Mutating a nanobody against a bacterial DUF4143 domain-containing protein

The starting design is a nanobody modelled against a helical patch and a neighboring strand of a bacterial DUF4143 domain-containing protein. All structures and binding effects here are computed, not measured.

Target sequence: MNLSQRSVLRLREEGYLVENVEKYNAFTKRRNDLFGVIDLLAIGPKETVAVQVTSKGNMSSRIKKIEESENLPLMLGAGWRILVHGWFKEKNRWQVKEFEF

Starting design: QVQLQESGGGLVQPGGSLRLSCSASGSISSFLFMGWYRQALGKQRELVANIFDSGKTLYIDSVKGRFTISRDNAKNMVYLQMNSLKPEDTAVYFCNALGKPSEDALKTPQYWGQGTQVTVSS

The predicted pose of the binder on its target:
Amino acid sequence: MNLSQRSVLRLREEGYLVENVEKYNAFTKRRNDLFGVIDLLAIGPKETVAVQVTSKGNMSSRIKKIEESENLPLMLGAGWRILVHGWFKEKNRWQVKEFEF
Amino acid sequence: QVQLQESGGGLVQPGGSLRLSCSASGSISSFLFMGWYRQALGKQRELVANIFDSGKTLYIDSVKGRFTISRDNAKNMVYLQMNSLKPEDTAVYFCNALGKPSEDALKTPQYWGQGTQVTVSS
Repeated sequence: MNLSQRSVLRLREEGYLVENVEKYNAFTKRRNDLFGVIDLLAIGPKETVAVQVTSKGNMSSRIKKIEESENLPLMLGAGWRILVHGWFKEKNRWQVKEFEF
Repeated sequence: QVQLQESGGGLVQPGGSLRLSCSASGSISSFLFMGWYRQALGKQRELVANIFDSGKTLYIDSVKGRFTISRDNAKNMVYLQMNSLKPEDTAVYFCNALGKPSEDALKTPQYWGQGTQVTVSS
């Protein structure tokens, strides 16, 4: 199970409707994040949550990528919560560290 | 912690100008960005203009060419110069700031001013 699937399961357990919004671009043969920064959209009764999924070791890099995004003020201004999930194993159990913009 | 205070709102005729100011109680170099939002009666609050720590600016389409956001780091001030005002610009305008991420924090703080009323009417 990849890290994105772990975040999807966690968010669905919390009651969100969740979609992976990272798209493959067949022309460039690369996967692209939504608005350059988002892997998952999670829709709840009262909020929209956008999530970038990574390993714990890469969280600082991903936080910096998002903080430099020109799209961040618009997403926050629309009322979106913007999260980074940092997955890691501790004592053979998967754990997640969560950062919110 | 950080407090934002807007000023410069008022009543103006169509085609007129206003300059909004936002004073911050701390150094504005500690923010990722600062900006202005507005909320018209019965509508959701919307972004108007944003200025990043780098100095880069962002505007929504309806204000491009009419509004200019700027800052003065020495005075901890952000400004919104609003020219060629239209009745559609009538709203409460809020100053907003987002703090820079900290390795120790689980969340970056967001700050809001109390708002200043801008009314464009003949």

Numbering runs sequentially along each chain, without an antibody scheme. The binder's Phe33, Leu47, Asn50 and Phe52 gather around target Pro73, whose backbone takes a hydrogen bond from binder Tyr37. The CDR3 loop lies along the strand, where binder Leu106 and Thr108 make backbone hydrogen bonds with target Glu100. Each candidate is compared with its parent, the best design so far.

Q: What does T108Y in CDR3 do?

A: The predicted effect is negative. Besides bonding to the strand, threonine rests against target Phe99 and Phe101. With the much larger tyrosine, the binder cannot be placed reliably, so the contacts offer no explanation.

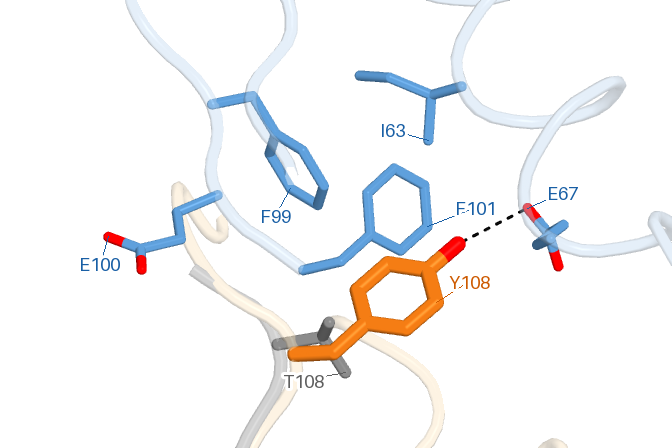
T108Y near target Ile63, Glu67, Phe99 and Phe101, with the old side chain gray, the new one orange and target residues blue. Dashes in these pictures mark polar contacts in a single prediction; the description keeps to bonds found in a majority of the models.

Q: Does A105S, also in CDR3, matter?

A: The prediction is essentially unchanged. Alanine and serine both only graze target Phe99, and the added hydroxyl finds no partner on the target.

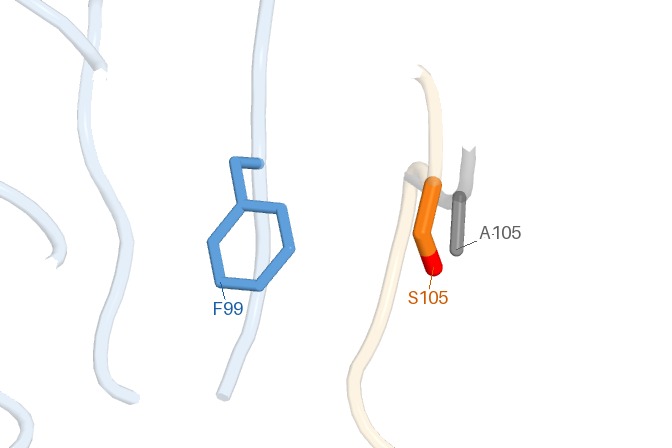
A105S beside target Phe99.

Q: What about adding a hydroxyl in CDR1, with F33Y?

A: It is computed to be neutral. Either ring lies against target Leu72 and Pro73, suggesting that the shared aromatic surface does the work.

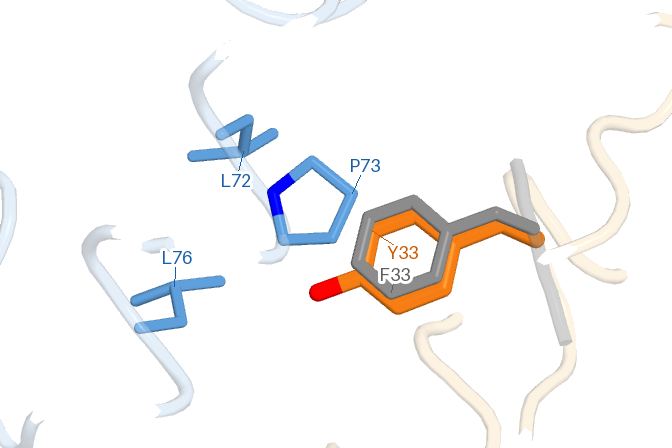
F33Y with target Leu72, Pro73 and Leu76.

Q: How does a positive charge fare in CDR3, with L106R?

A: There is no clear predicted change. Arginine keeps leucine's bond to target Glu100, which uses only backbone atoms. Binder Leu58 picks up contact with target Pro73, without evident benefit.

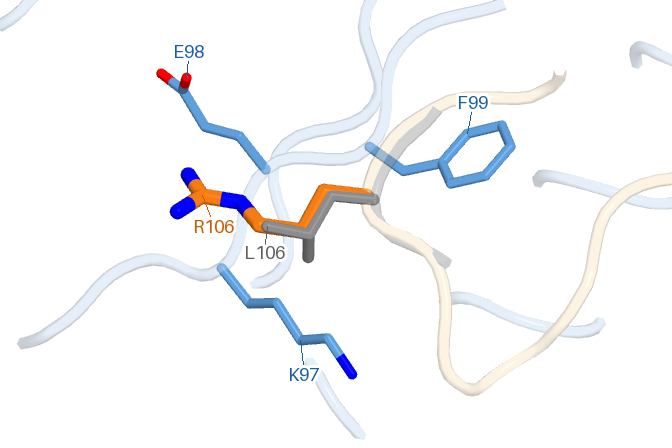
L106R near target Lys97, Glu98 and Phe99.

Q: What comes of L58F in CDR2?

A: The candidate is predicted to bind about as well as the parent. Leucine touches target Leu74, whereas phenylalanine finds no lasting contact, so this hydrophobic pairing appears dispensable.

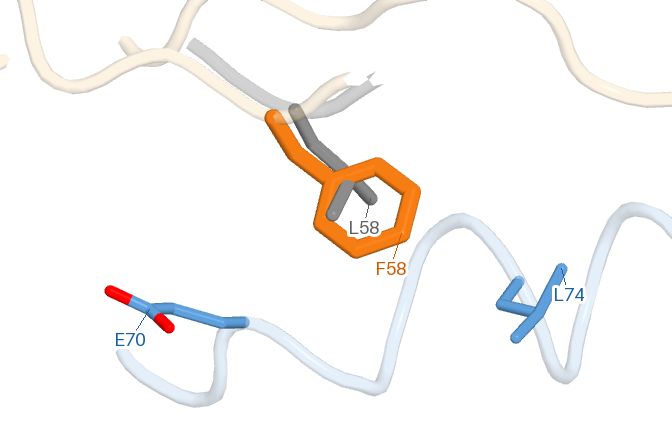
L58F with target Glu70 and Leu74.

Q: How does the longer polar side chain of T108Q do?

A: It brings a large predicted loss. Threonine's fit against target Phe99 and Phe101 gives way to a complex too uncertain to interpret, leaving the cause open.

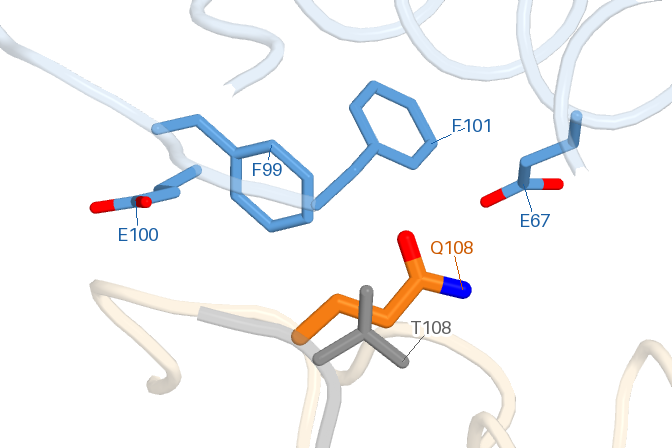
T108Q among target Glu67, Phe99, Glu100 and Phe101.

Q: And a small amide, with L106N?

A: The calculation is indifferent. Asparagine is polar where leucine is greasy, yet the main-chain bond to target Glu100 persists.

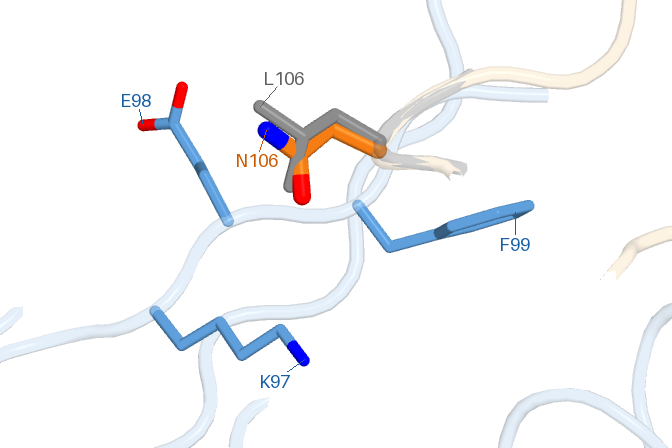
L106N beside target Lys97, Glu98 and Phe99.

Q: What happens with T108R?

A: It is computed to be unfavorable. A long, charged side chain replaces the compact threonine beside target Phe99 and Phe101. Although the target has glutamates nearby, no dependable arrangement emerges to show what arginine does.

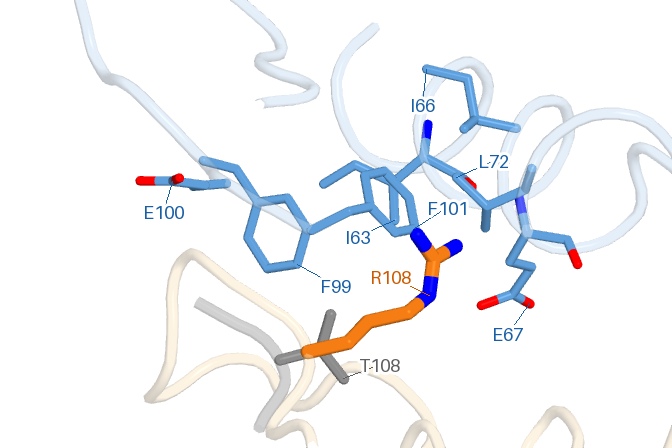
T108R laid onto the parent's pose, near target Ile63, Glu67, Phe99 and Phe101.

Q: Does the aromatic ring of L106F make a difference?

A: The predicted effect is negligible. The backbone again pairs with target Glu100, and the ring adds no steady contact.

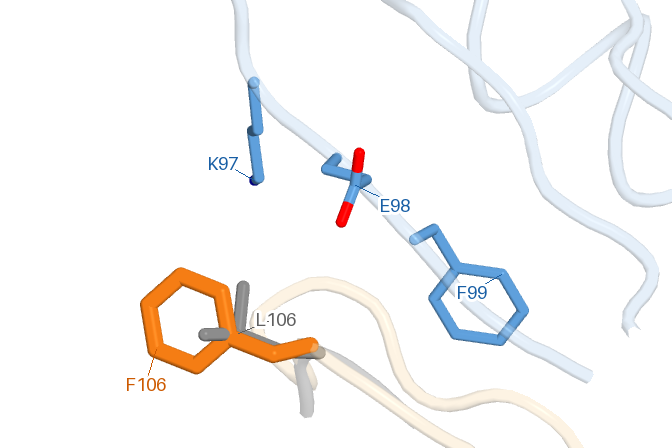
L106F with target Lys97, Glu98 and Phe99.

Q: What follows from removing a CDR2 charge, with K56T?

A: Predicted binding holds level. Lysine lies against target Glu70 and forms a salt bridge with it, while threonine makes no stable contact. Exposed salt bridges often contribute little because water competes for the charges, which may apply here.

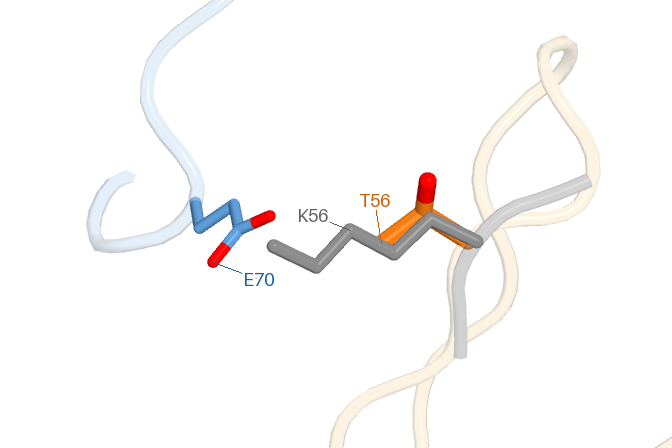
K56T near target Glu70.

Q: What does shortening a CDR1 side chain, with L32A, do?

A: It gives a predicted gain, and this candidate replaces the starting design as the parent. Alanine still touches target Glu67, as leucine does, and binder Phe52 gains contact with target Ser69. Less hydrophobic bulk beside a charged residue may let the binder settle more comfortably.

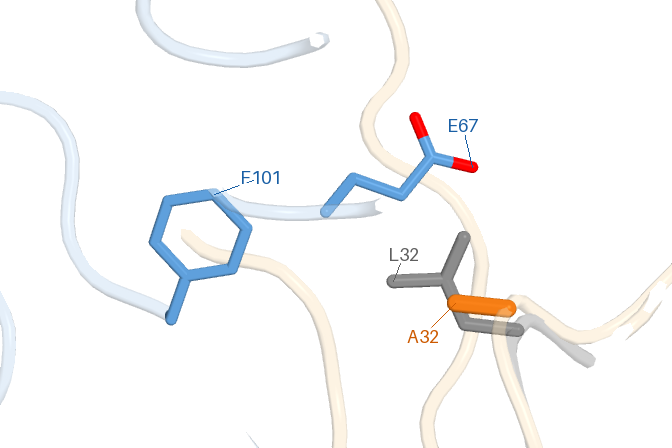
L32A with target Glu67 and Phe101.

Q: On this parent, how does L106M fare?

A: The computed result is about the same. Methionine preserves the backbone bond to target Glu100, like every other residue tried here.

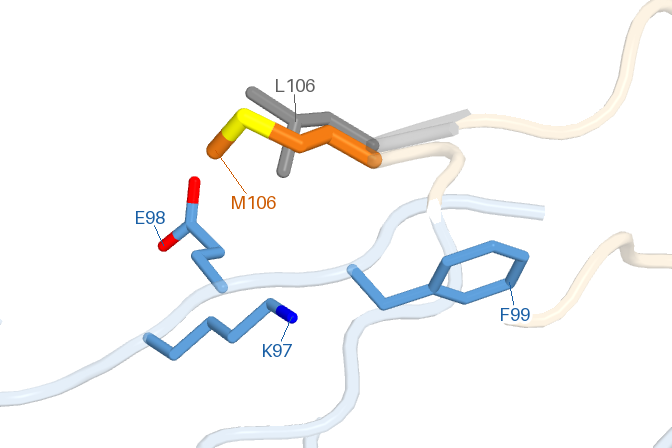
L106M near target Lys97, Glu98 and Phe99.

Q: What about T108I, which keeps threonine's branched shape?

A: It is disfavored by the calculation. Isoleucine retains the contacts with target Phe99 and Phe101 and the bond to target Glu100, but binder Pro101 loses touch with target Phe101. The extra bulk may nudge the loop without reaching anything new.

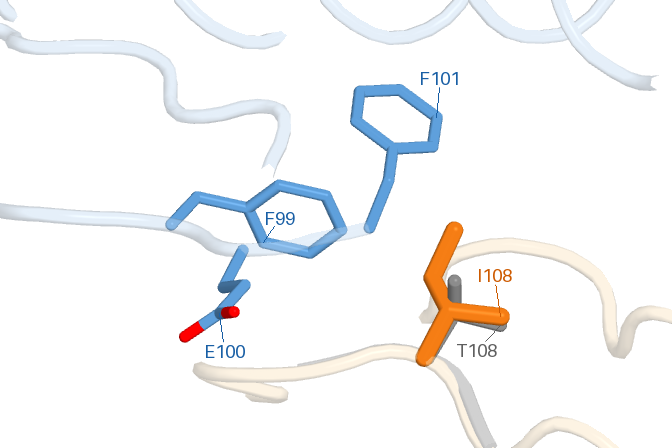
T108I beside target Phe99, Glu100 and Phe101.

Q: What does T108Y do in the parent carrying L32A?

A: This candidate is predicted to bind better and becomes the parent. Tyrosine keeps threonine's strand contacts and also reaches the target helix, touching Ile63 and Glu67 and hydrogen bonding to the latter. Binder Lys100 gains a salt bridge to target Glu67, and binder Phe33 meets target Leu76. In exchange, binder Ala32 and Pro101 let go of target Glu67, and that proline also leaves target Ile63.

The same mutation is a predicted loss in the starting design, and only L32A separates the two cases. Plausibly, the smaller alanine leaves room around target Glu67 for the ring and the rearranged loop.

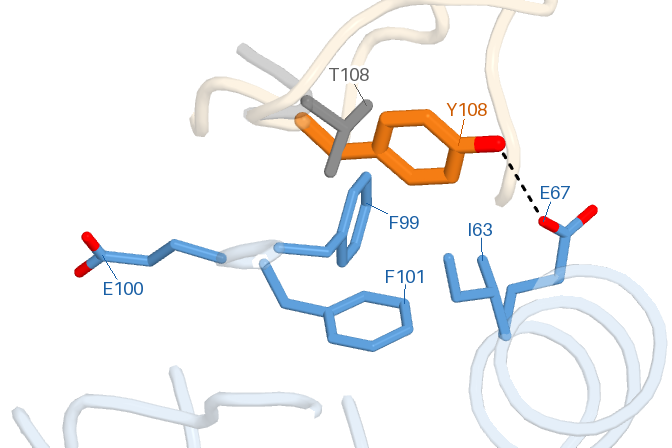
T108Y among target Ile63, Glu67, Phe99 and Phe101.

Q: What if that tyrosine becomes leucine, Y108L?

A: The predicted effect is strongly negative. Leucine holds the strand but misses target Ile63 and Glu67. Binder Lys100 loses its salt bridge and binder Phe33 loses target Leu76, while binder Ala32 and Pro101 resume their earlier helix contacts. Hydrophobicity alone seems no substitute for tyrosine's reach.

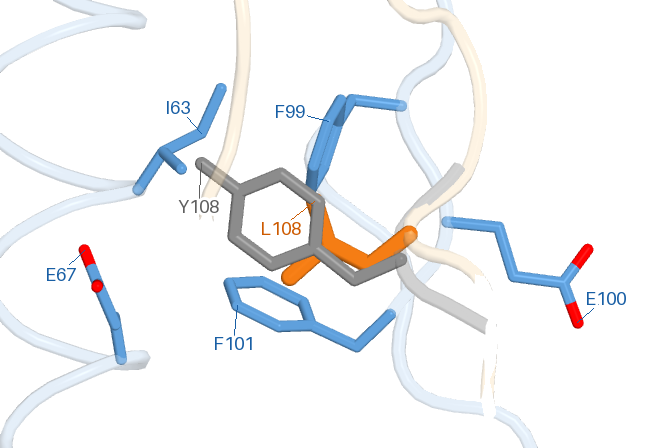
Y108L with target Ile63, Glu67, Phe99 and Phe101.

Q: How does F33I, a branched chain in place of a ring, fare?

A: It is predicted to bind far worse. Phenylalanine covers target Leu72, Pro73 and Leu76, whereas isoleucine yields no trustworthy placement. Since tyrosine is tolerated here in the starting design, this patch probably prefers a broad aromatic face.

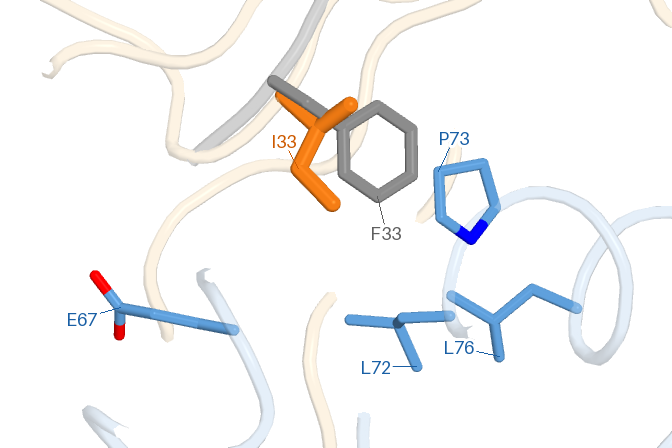
F33I laid onto the parent's pose, near target Leu72, Pro73 and Leu76.

Q: What is the effect of Q110D, near the end of CDR3?

A: It is computed to be highly unfavorable. Glutamine only brushes target Leu76 and Gly77, and with aspartate the binding mode becomes uncertain. One possible reason is the cost of holding a charge beside a nonpolar surface.

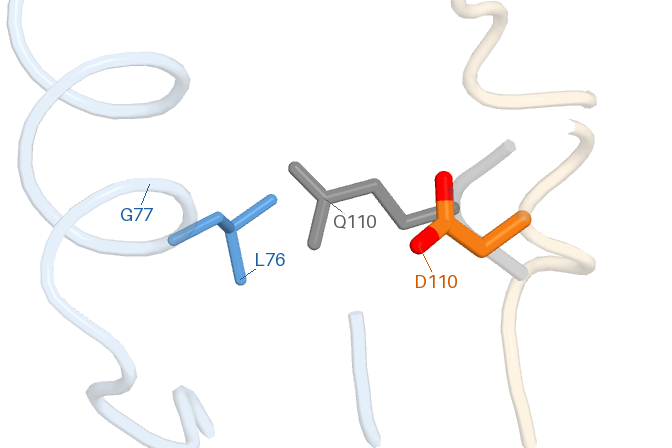
Q110D beside target Leu76 and Gly77.

Q: And Q110L at the same position?

A: The predicted effect is positive, and the mutation is kept. Leucine turns a glancing contact into real packing against target Leu76, which likely buries more hydrophobic surface. Binder Tyr108 loses its hydrogen bond to target Glu67, suggesting that this bond is not essential.

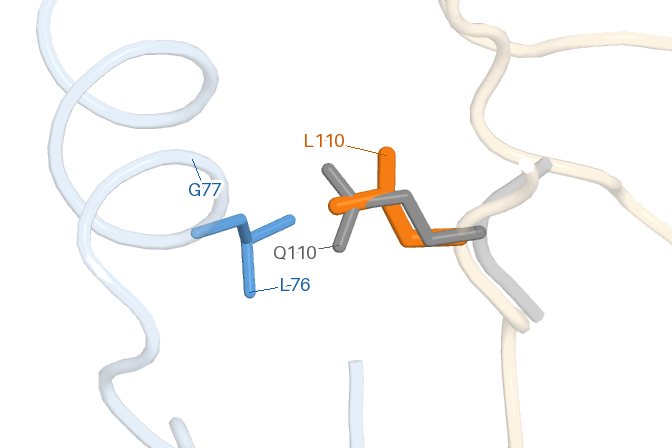
Q110L beside target Leu76 and Gly77.

The best design carries L32A, T108Y and Q110L. Its interface is modelled with confidence, and it is predicted to bind far better than the start.

Final design: QVQLQESGGGLVQPGGSLRLSCSASGSISSFAFMGWYRQALGKQRELVANIFDSGKTLYIDSVKGRFTISRDNAKNMVYLQMNSLKPEDTAVYFCNALGKPSEDALKYPLYWGQGTQVTVSS

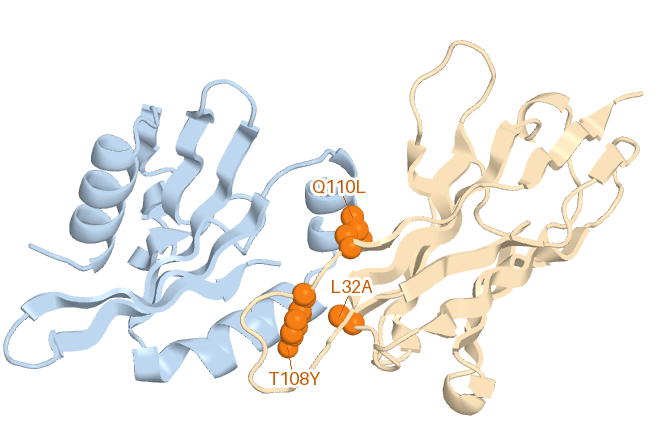
The final complex, with the target pale blue, the binder pale orange and the side chains that differ from the start as orange spheres.

What, then, does this target want? The predictions favor nonpolar cover for its helical patch at Leu72, Pro73 and Leu76: an aromatic ring at binder position 33 and leucine at 110, supported by binder Tyr37, Asn50, Phe52 and Leu98. They also favor tyrosine at binder position 108, spanning target Ile63, Phe99 and Phe101, provided position 32 is small, as with alanine.

Along the strand, binder positions 106 and 108 pair with the backbone of target Glu100, and 106 accepts every side chain tried. Binder Lys100, Lys107 and Lys56 form modelled salt bridges with target Glu67, Glu100 and Glu70, respectively, though the only one tested, Lys56, appears dispensable. The calculations argue against isoleucine at binder position 33, aspartate at 110, and glutamine, arginine, isoleucine or leucine at 108, as well as Tyr108 combined with Leu32.